# Reading a Minibinder Interface, Mutation by Mutation

## The starting design and how it sits

The target is an RNase E/G thioredoxin-like domain-containing protein, known from a marine sediment metagenome. Everything said here about structure and binding comes from computer prediction; none of it has been measured at the bench.

Target sequence: MLRTSCSYCSGTGRVLSAETVSNMVLRKLEELCNTSRAEAVLLGVHPKVEENLSGAKMLLVKQLEKKGRKTIYIKSSKNIHIERIDVVAVGRLKEIKKIKQMFK

The binder is a minibinder of 85 residues.

Starting design: QEEEAADLFFSFILMRLFNGNSEADMKRALRELVRRNRRAFLRVSEDSVRDKFDRVRFSERYRRALRSILRLFLRLVRELAASSQ

Predicted structure:
């Protein structure tokens, strides 16, 4: 018990996996769906995290969209650290959709 | 034309912020954008730019950078208007 917790706090500098971060994204999205009245959200993540979310986890994202009555856009950039989950903007669907299209 | 200029400014800024450009690099690139598109920016409405900024709730990290860049943009637009009279 003690050894397990302390090994992660030893300052080894380990980074979380893309799969672990993608699960954190799902938790962040659930939080946003429960607390925000906005119609849409745009997230920025690392490309490896986006790959995880667009695969097997896409159904879970779609379920959160329905439950929260929100549209969720996810975009990636290599300049976003793999552990970082960037809430770029929230707002009305029309405005967020326009912003998302600017990243093509 | 006013709507086009505001949209050009926002697409320029958001694309670069999302791709990790520094504030300094963005300010440098913004000066070039305004120089290349002088006619479009001569008649931009400051209120329309502010209204677009207010309609979207950006995260605090993005909001700080956007405000700094917006201040430079509005100064450049005012300088363009002054020099054209």
């Amino acid at each position: 018990m003690l050894r397990t917790s302390c090994s992660y706090c030893s300052g080894t500098g380990r980074v979380l996996s893309a799969e672990t971060v993608s699960n954190m994204v799902l938790r962040k999205l659930e939080e946003l769906c429960n607390t925000s009245r906005a119609e849409a959200v745009l997230l920025g993540v690392h490309p490896k995290v986006e790959e995880n979310l667009s695969g097997a986890k896409m159904l879970l994202v779609k379920q959160l969209e329905k439950k929260g009555r929100k549209t969720i856009y996810i975009k990636s950039s290599k300049n976003i650290h793999i552990e970082r989950i960037d809430v770029v903007a929230v707002g009305r669907l029309k405005e967020i959709k326009k912003i998302k299209q600017m990243f093509k | 034309q006013e709507e086009e200029a505001a949209d050009l400014f926002f697409s320029f800024i958001l694309m670069r912020l999302f791709n990790g450009n520094s504030e300094a690099d963005m300010k440098r690139a913004l000066r070039e954008l305004v120089r290349r598109n002088r006619r479009a920016f001569l008649r931009v409405s400051e209120d329309s730019v502010r209204d677009k900024f207010d309609r979207v709730r950006f995260s605090e990290r993005y909001r700080r950078a956007l405000r700094s860049i917006l201040r430079l943009f509005l100064r450049l637009v005012r300088e363009l208007a002054a020099s054209s009279q």

In the predicted complex, two parts of the target carry most of the contact: a helix with E95, K98, I99, M102 and F103, and a strand with D86, V87, V88, A89 and V90. The binder's helix 1 lies against the target helix. There D7 forms a salt bridge with K98, S11 packs on M102, L14 packs on I99 and F103, and F18 fills a pocket that includes G44, K75, I80 and F103. A binder loop, V56 to S59, runs along the target strand and shares backbone hydrogen bonds with V88 and V90. Just after it, helix 5 brings R61 and Y62 to D86.

This design is the first reference. Each new design changes one residue of the current reference, and replaces it only if it is predicted to be better.

## Helix 5 and helix 1: positions 61 and 14

What happens if the long, positively charged arginine at the start of helix 5 becomes a bulky aromatic, R61W?

Result: R61W is predicted to impair binding, so the reference stays. In the reference, R61 forms a salt bridge with the target's D86 and also lies along R84, despite the matching charge. The model finds no dependable placement for the tryptophan design, so its new contacts can't be read. A likely reason is that tryptophan has no charge with which to answer D86.

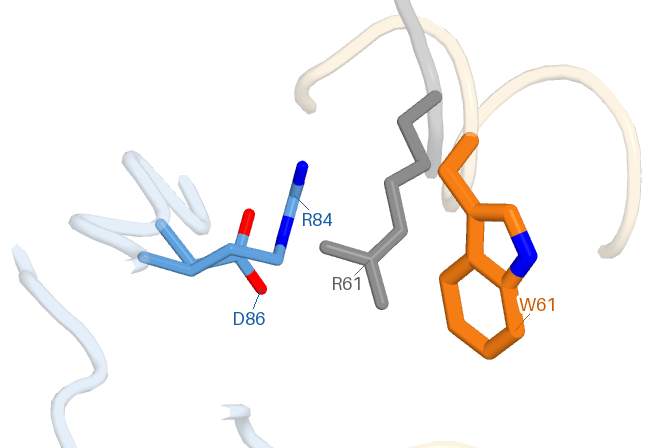
Close-up of R61W, old side chain gray and new one orange, with the target's R84 and D86 in blue. The close-ups each come from a single predicted structure, whose polar contacts are dashed; the discussion ignores those that don't recur across predictions.

What if a greasy residue in the middle of helix 1 gains a negative charge, L14E?

Result: Predicted affinity decreases, and L14 is kept. Leucine packs on the target's I99 and F103, both hydrophobic. With glutamate, the model gives no pose worth trusting. The probable problem is a charged group set against an oily patch that offers it no partner.

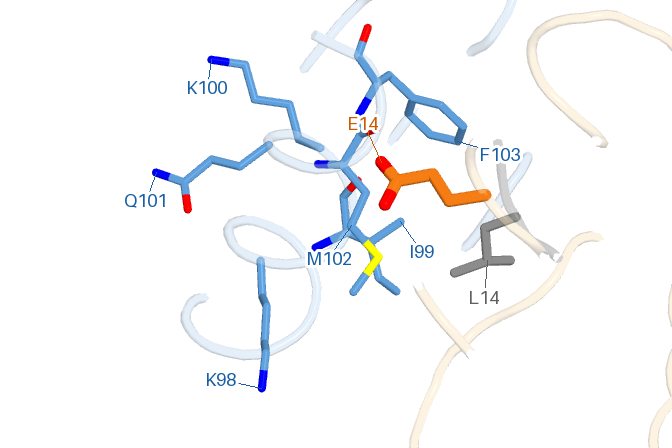
Close-up of L14E, laid onto the earlier design's pose, with target residues including K98, I99, M102 and F103.

## The loop and helix 1: positions 56 and 11

Can the first residue of the contact loop carry a negative charge, V56D?

Result: This design is predicted to bind less well than the reference, which is unchanged. V56 packs on the target's E95 and I99. The aspartate version has no reliable predicted pose, and the likely cause is charge: aspartate gives up the hydrophobic match to I99 and brings a second negative group near E95.

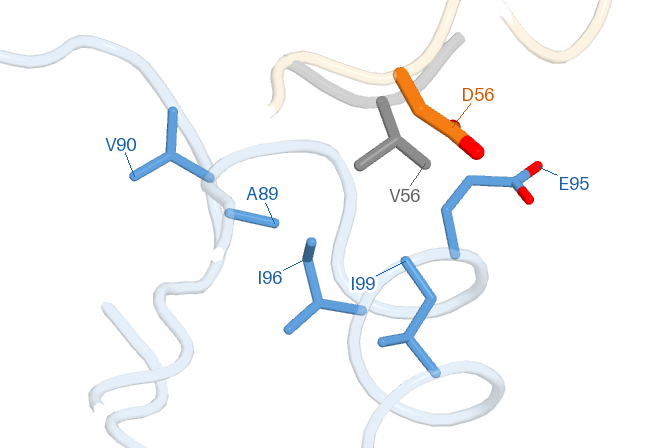
Close-up of V56D, laid onto the earlier design's pose, with target residues including E95, I96 and I99.

What if the small serine on helix 1 loses its side chain altogether, S11G?

Result: S11G is predicted to improve binding, and it becomes the new reference. Serine packs on the target's M102; glycine makes only light contact with I99, M102 and F103. Less contact alone wouldn't predict a gain. One possible reading is that this spot, facing large hydrophobic residues, has little use for a small polar group.

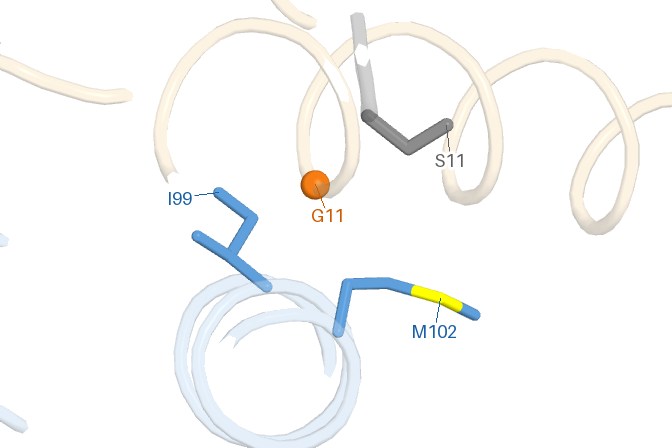
Close-up of S11G, with the target's I99 and M102.

## Away from the contact surface: position 24

Does a rigid proline in helix 2 matter, A24P?

Result: Predicted affinity is essentially unchanged, and the reference keeps its alanine. Neither residue has a lasting contact with the target, which probably explains the flat outcome. Proline often disturbs helices, but no cost to predicted binding shows here.

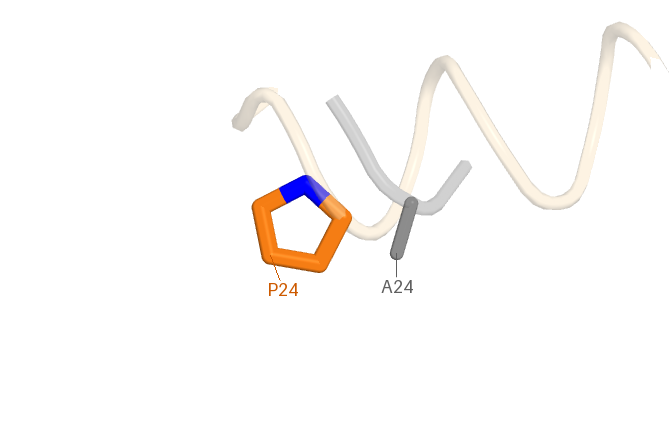
Close-up of A24P; no target residue is close enough to be drawn.

## Back to the loop and the top of helix 1: positions 57, 7 and 11

Can a charged loop residue be swapped for a greasy one, R57I?

Result: R57I is predicted to impair binding, and R57 remains. Yet the listed contacts are identical: both residues share a backbone hydrogen bond with the target's V90 and pack on it. The contacts therefore don't explain the loss. They show only that keeping the backbone bond isn't enough to keep the predicted affinity.

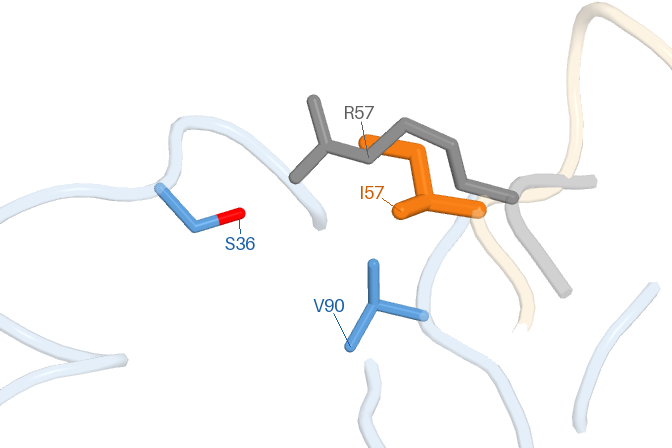
Close-up of R57I, with the target's S36 and V90.

What if the charge near the start of helix 1 is reversed, D7K?

Result: The predictions put this design below the reference, so D7 stays. Aspartate packs on the target's K98 and forms a salt bridge with it. No trustworthy pose emerges for lysine. The likely reason is simple: an attraction between opposite charges becomes a repulsion between like ones.

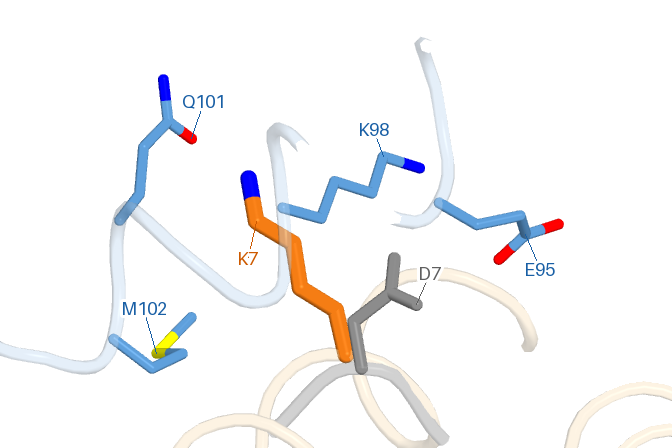
Close-up of D7K, laid onto the earlier design's pose, with target residues including E95, K98 and M102.

Position 11 is now glycine. Would a large hydrophobic side chain use the space better, G11I?

Result: Predicted affinity decreases, and glycine is kept. Glycine only grazes the target's I99, M102 and F103, which might suggest room to fill. The isoleucine design, however, has no confidently predicted placement. Size is the probable obstacle, which fits the earlier gain when serine was trimmed to glycine.

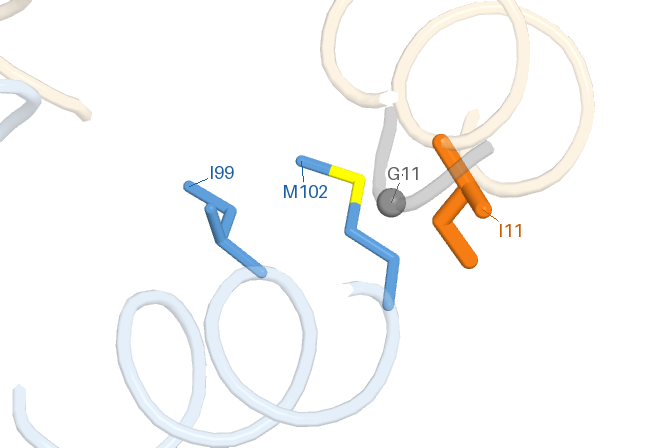
Close-up of G11I, with the target's I99 and M102.

## The loop's aromatic and its neighbors: positions 58, 15 and 56

What does a positive charge do in place of the loop's phenylalanine, F58K?

Result: F58K is predicted to impair binding severely, and the reference stands. Phenylalanine packs on the target's A89 and I99, bridging strand and helix. With lysine, the model can't place the binder with confidence. Lysine most likely fails because it swaps a broad hydrophobic ring for a charge with no partner among those two residues.

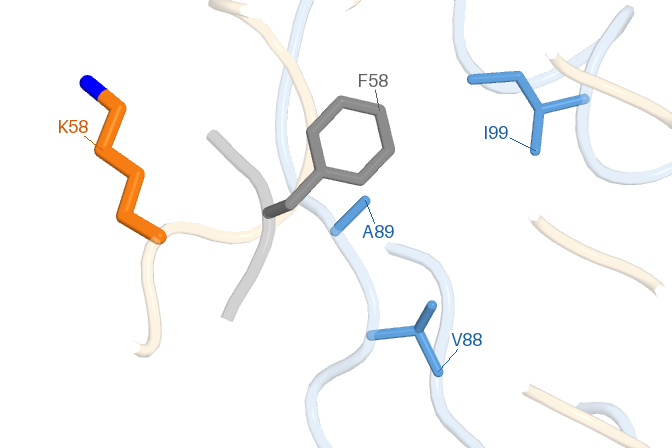
Close-up of F58K, laid onto the earlier design's pose, with the target's V88, A89 and I99.

Can one large hydrophobic residue on helix 1 stand in for another, M15F?

Result: Predicted binding holds level, and M15 is retained. Methionine and phenylalanine both pack on the target's F103. Since both are large and hydrophobic, they probably serve about equally well here.

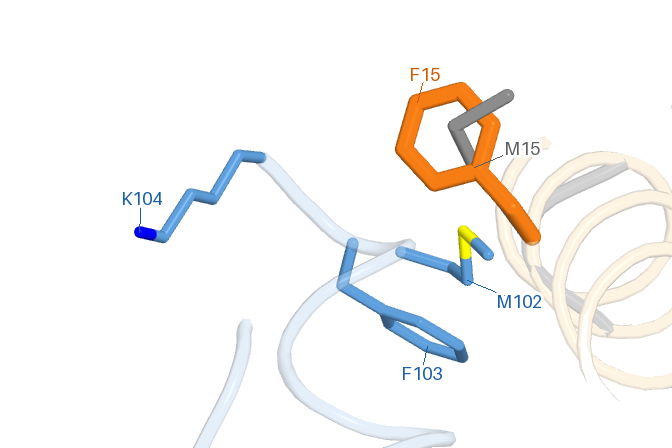
Close-up of M15F, with the target's M102, F103 and K104.

Position 56 refused a charge. How does it take a slightly larger hydrophobic residue, V56I?

Result: There is no meaningful predicted change, so valine stays. Both residues pack on the target's E95 and I99. Elsewhere, the binder's L14 moves its packing from I99 to V88, and R55 gains packing on E95. The similar character of valine and isoleucine likely accounts for the tie, while aspartate's charge sets it apart.

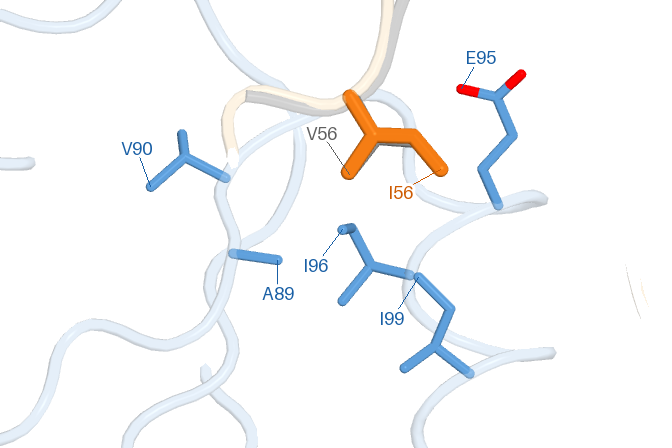
Close-up of V56I, with target residues including A89, V90, E95 and I99.

## Where loop meets strand and helix 5: positions 59, 61 and 62

What if the serine at the end of the loop gives up its side chain, S59G?

Result: S59G is predicted to improve binding by a large margin and becomes the new reference. In the preceding reference, S59 shares a backbone hydrogen bond with the target's V88. With glycine, the backbone bonds with both V87 and V88. The absence of a side chain may let the loop pair more fully with the strand.

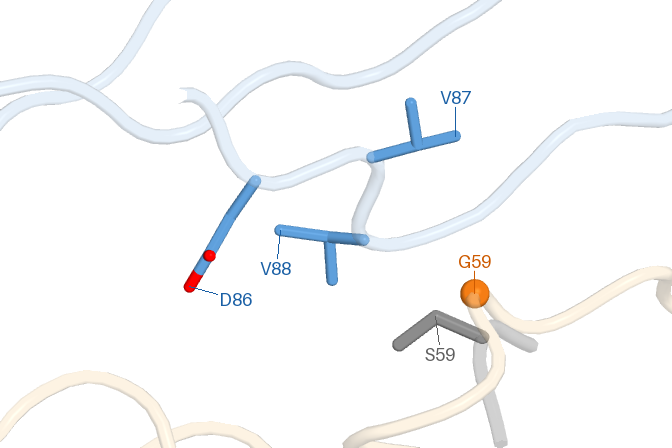
Close-up of S59G, with the target's D86, V87 and V88.

Tryptophan failed to replace R61. What about a reversed charge, R61D?

Result: Predicted affinity decreases, and arginine is kept. In this reference, R61 packs on the target's R84. Aspartate has no lasting contact with the target, and N19, on helix 1, loses a hydrogen bond to S77. The shorter side chain probably gives up reach, and its negative charge can't attract D86 as arginine's can.

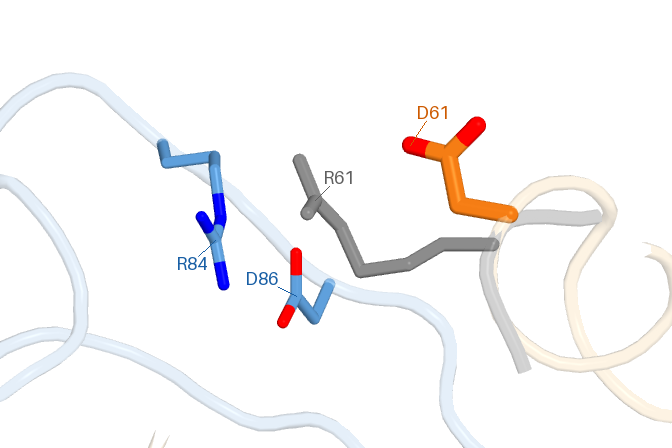
Close-up of R61D, with the target's R84 and D86.

How much does a single methyl group matter at position 59, G59A?

Result: G59A is predicted to impair binding severely, so glycine stays. The backbone bond with the target's V87 remains, but the one with V88 is lost. D7 gains packing on K98, while N19 loses its hydrogen bond to S77. Along with the serine comparison, this suggests that even a small side chain is unwelcome here.

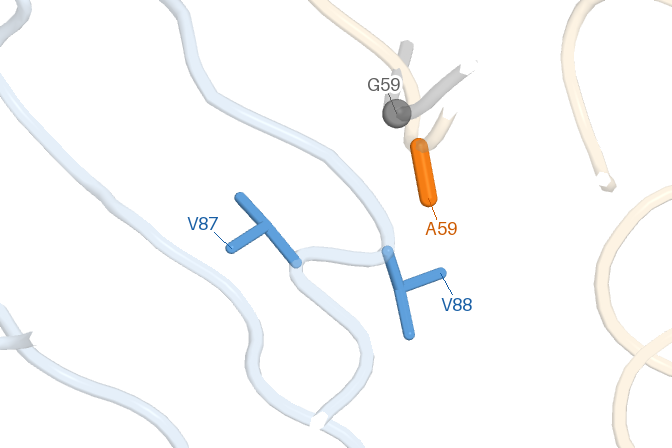
Close-up of G59A, with the target's V87 and V88.

Can a small hydrophobic residue replace the tyrosine on helix 5, Y62V?

Result: Predicted affinity falls sharply, and Y62 remains. Tyrosine hydrogen-bonds to the target's D86 and packs on both D86 and V88. Valine makes only slight contact with V87 and V88. It is smaller and has no polar group for D86, which likely explains much of the loss.

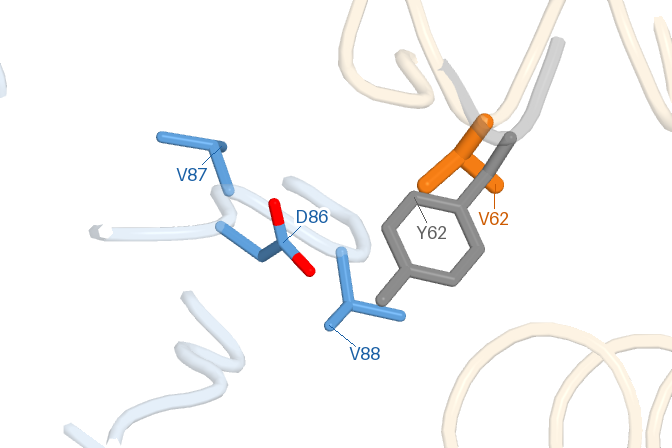
Close-up of Y62V, with the target's D86, V87 and V88.

## Helix 1 once more: position 14

Glutamate did poorly at position 14. How does a smaller, uncharged but polar residue do, L14T?

Result: L14T is predicted to improve binding, and it joins the reference. Threonine packs on the same target residues as leucine, I99 and F103. Nearby, D7 gains packing on K98 and M15 gains packing on M102, while N19 loses its hydrogen bond to S77. These mixed shifts don't clearly explain the gain. They do show that position 14 can do without a large greasy side chain, though not that it accepts a charge.

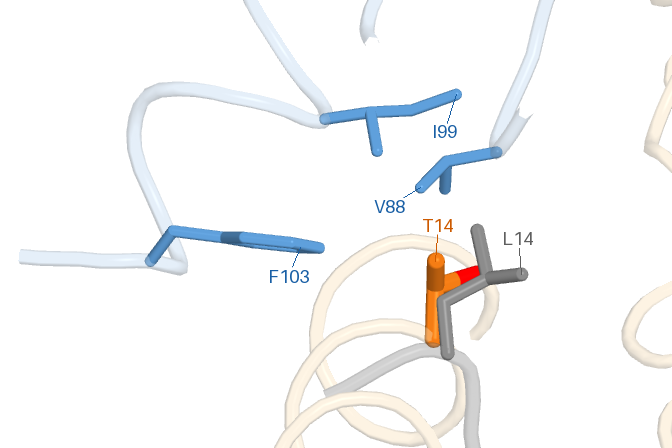
Close-up of L14T, with the target's V88, I99 and F103.

## The finished interface

The best design overall is the last reference, carrying S11G, S59G and L14T. It is predicted to bind far better than the starting design, and its modelled interface is a confident one.

Final design: QEEEAADLFFGFITMRLFNGNSEADMKRALRELVRRNRRAFLRVSEDSVRDKFDRVRFGERYRRALRSILRLFLRLVRELAASSQ

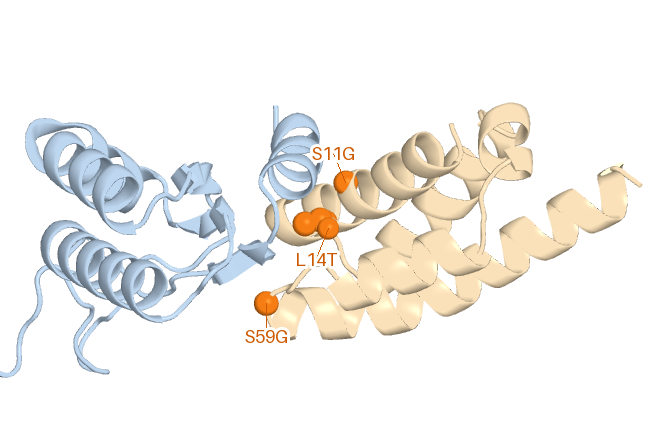
The whole final complex, target pale blue and binder pale orange, with the side chains that differ from the start as orange spheres.

## What this target wants from a binder

Along the target's strand, the predictions favor a loop that pairs backbone to backbone. Position 59 should be glycine: serine and alanine are both predicted to be much weaker. Position 58 wants its aromatic ring on A89 and I99, not a positive charge. Position 56 takes valine or isoleucine but not aspartate. Position 57 favors arginine over isoleucine, for reasons the contacts leave open.

Around D86, the predictions favor arginine at 61, where neither tryptophan nor aspartate serves, and tyrosine at 62, where valine falls well short.

Against the target's helix, a negative charge at position 7 suits K98, and a positive one should be avoided. Position 11 favors glycine over serine or isoleucine. Position 14 favors threonine over leucine, with glutamate a poor choice. Position 15 accepts either methionine or phenylalanine. F18 fills its pocket in both the first and last designs, but no mutation tests it.

The broad lesson is to match charge to charge, keep unpaired charges off the hydrophobic patches, and not assume that a bigger side chain makes a better contact. Two of the three mutations kept here remove a side chain entirely, and the third makes one smaller.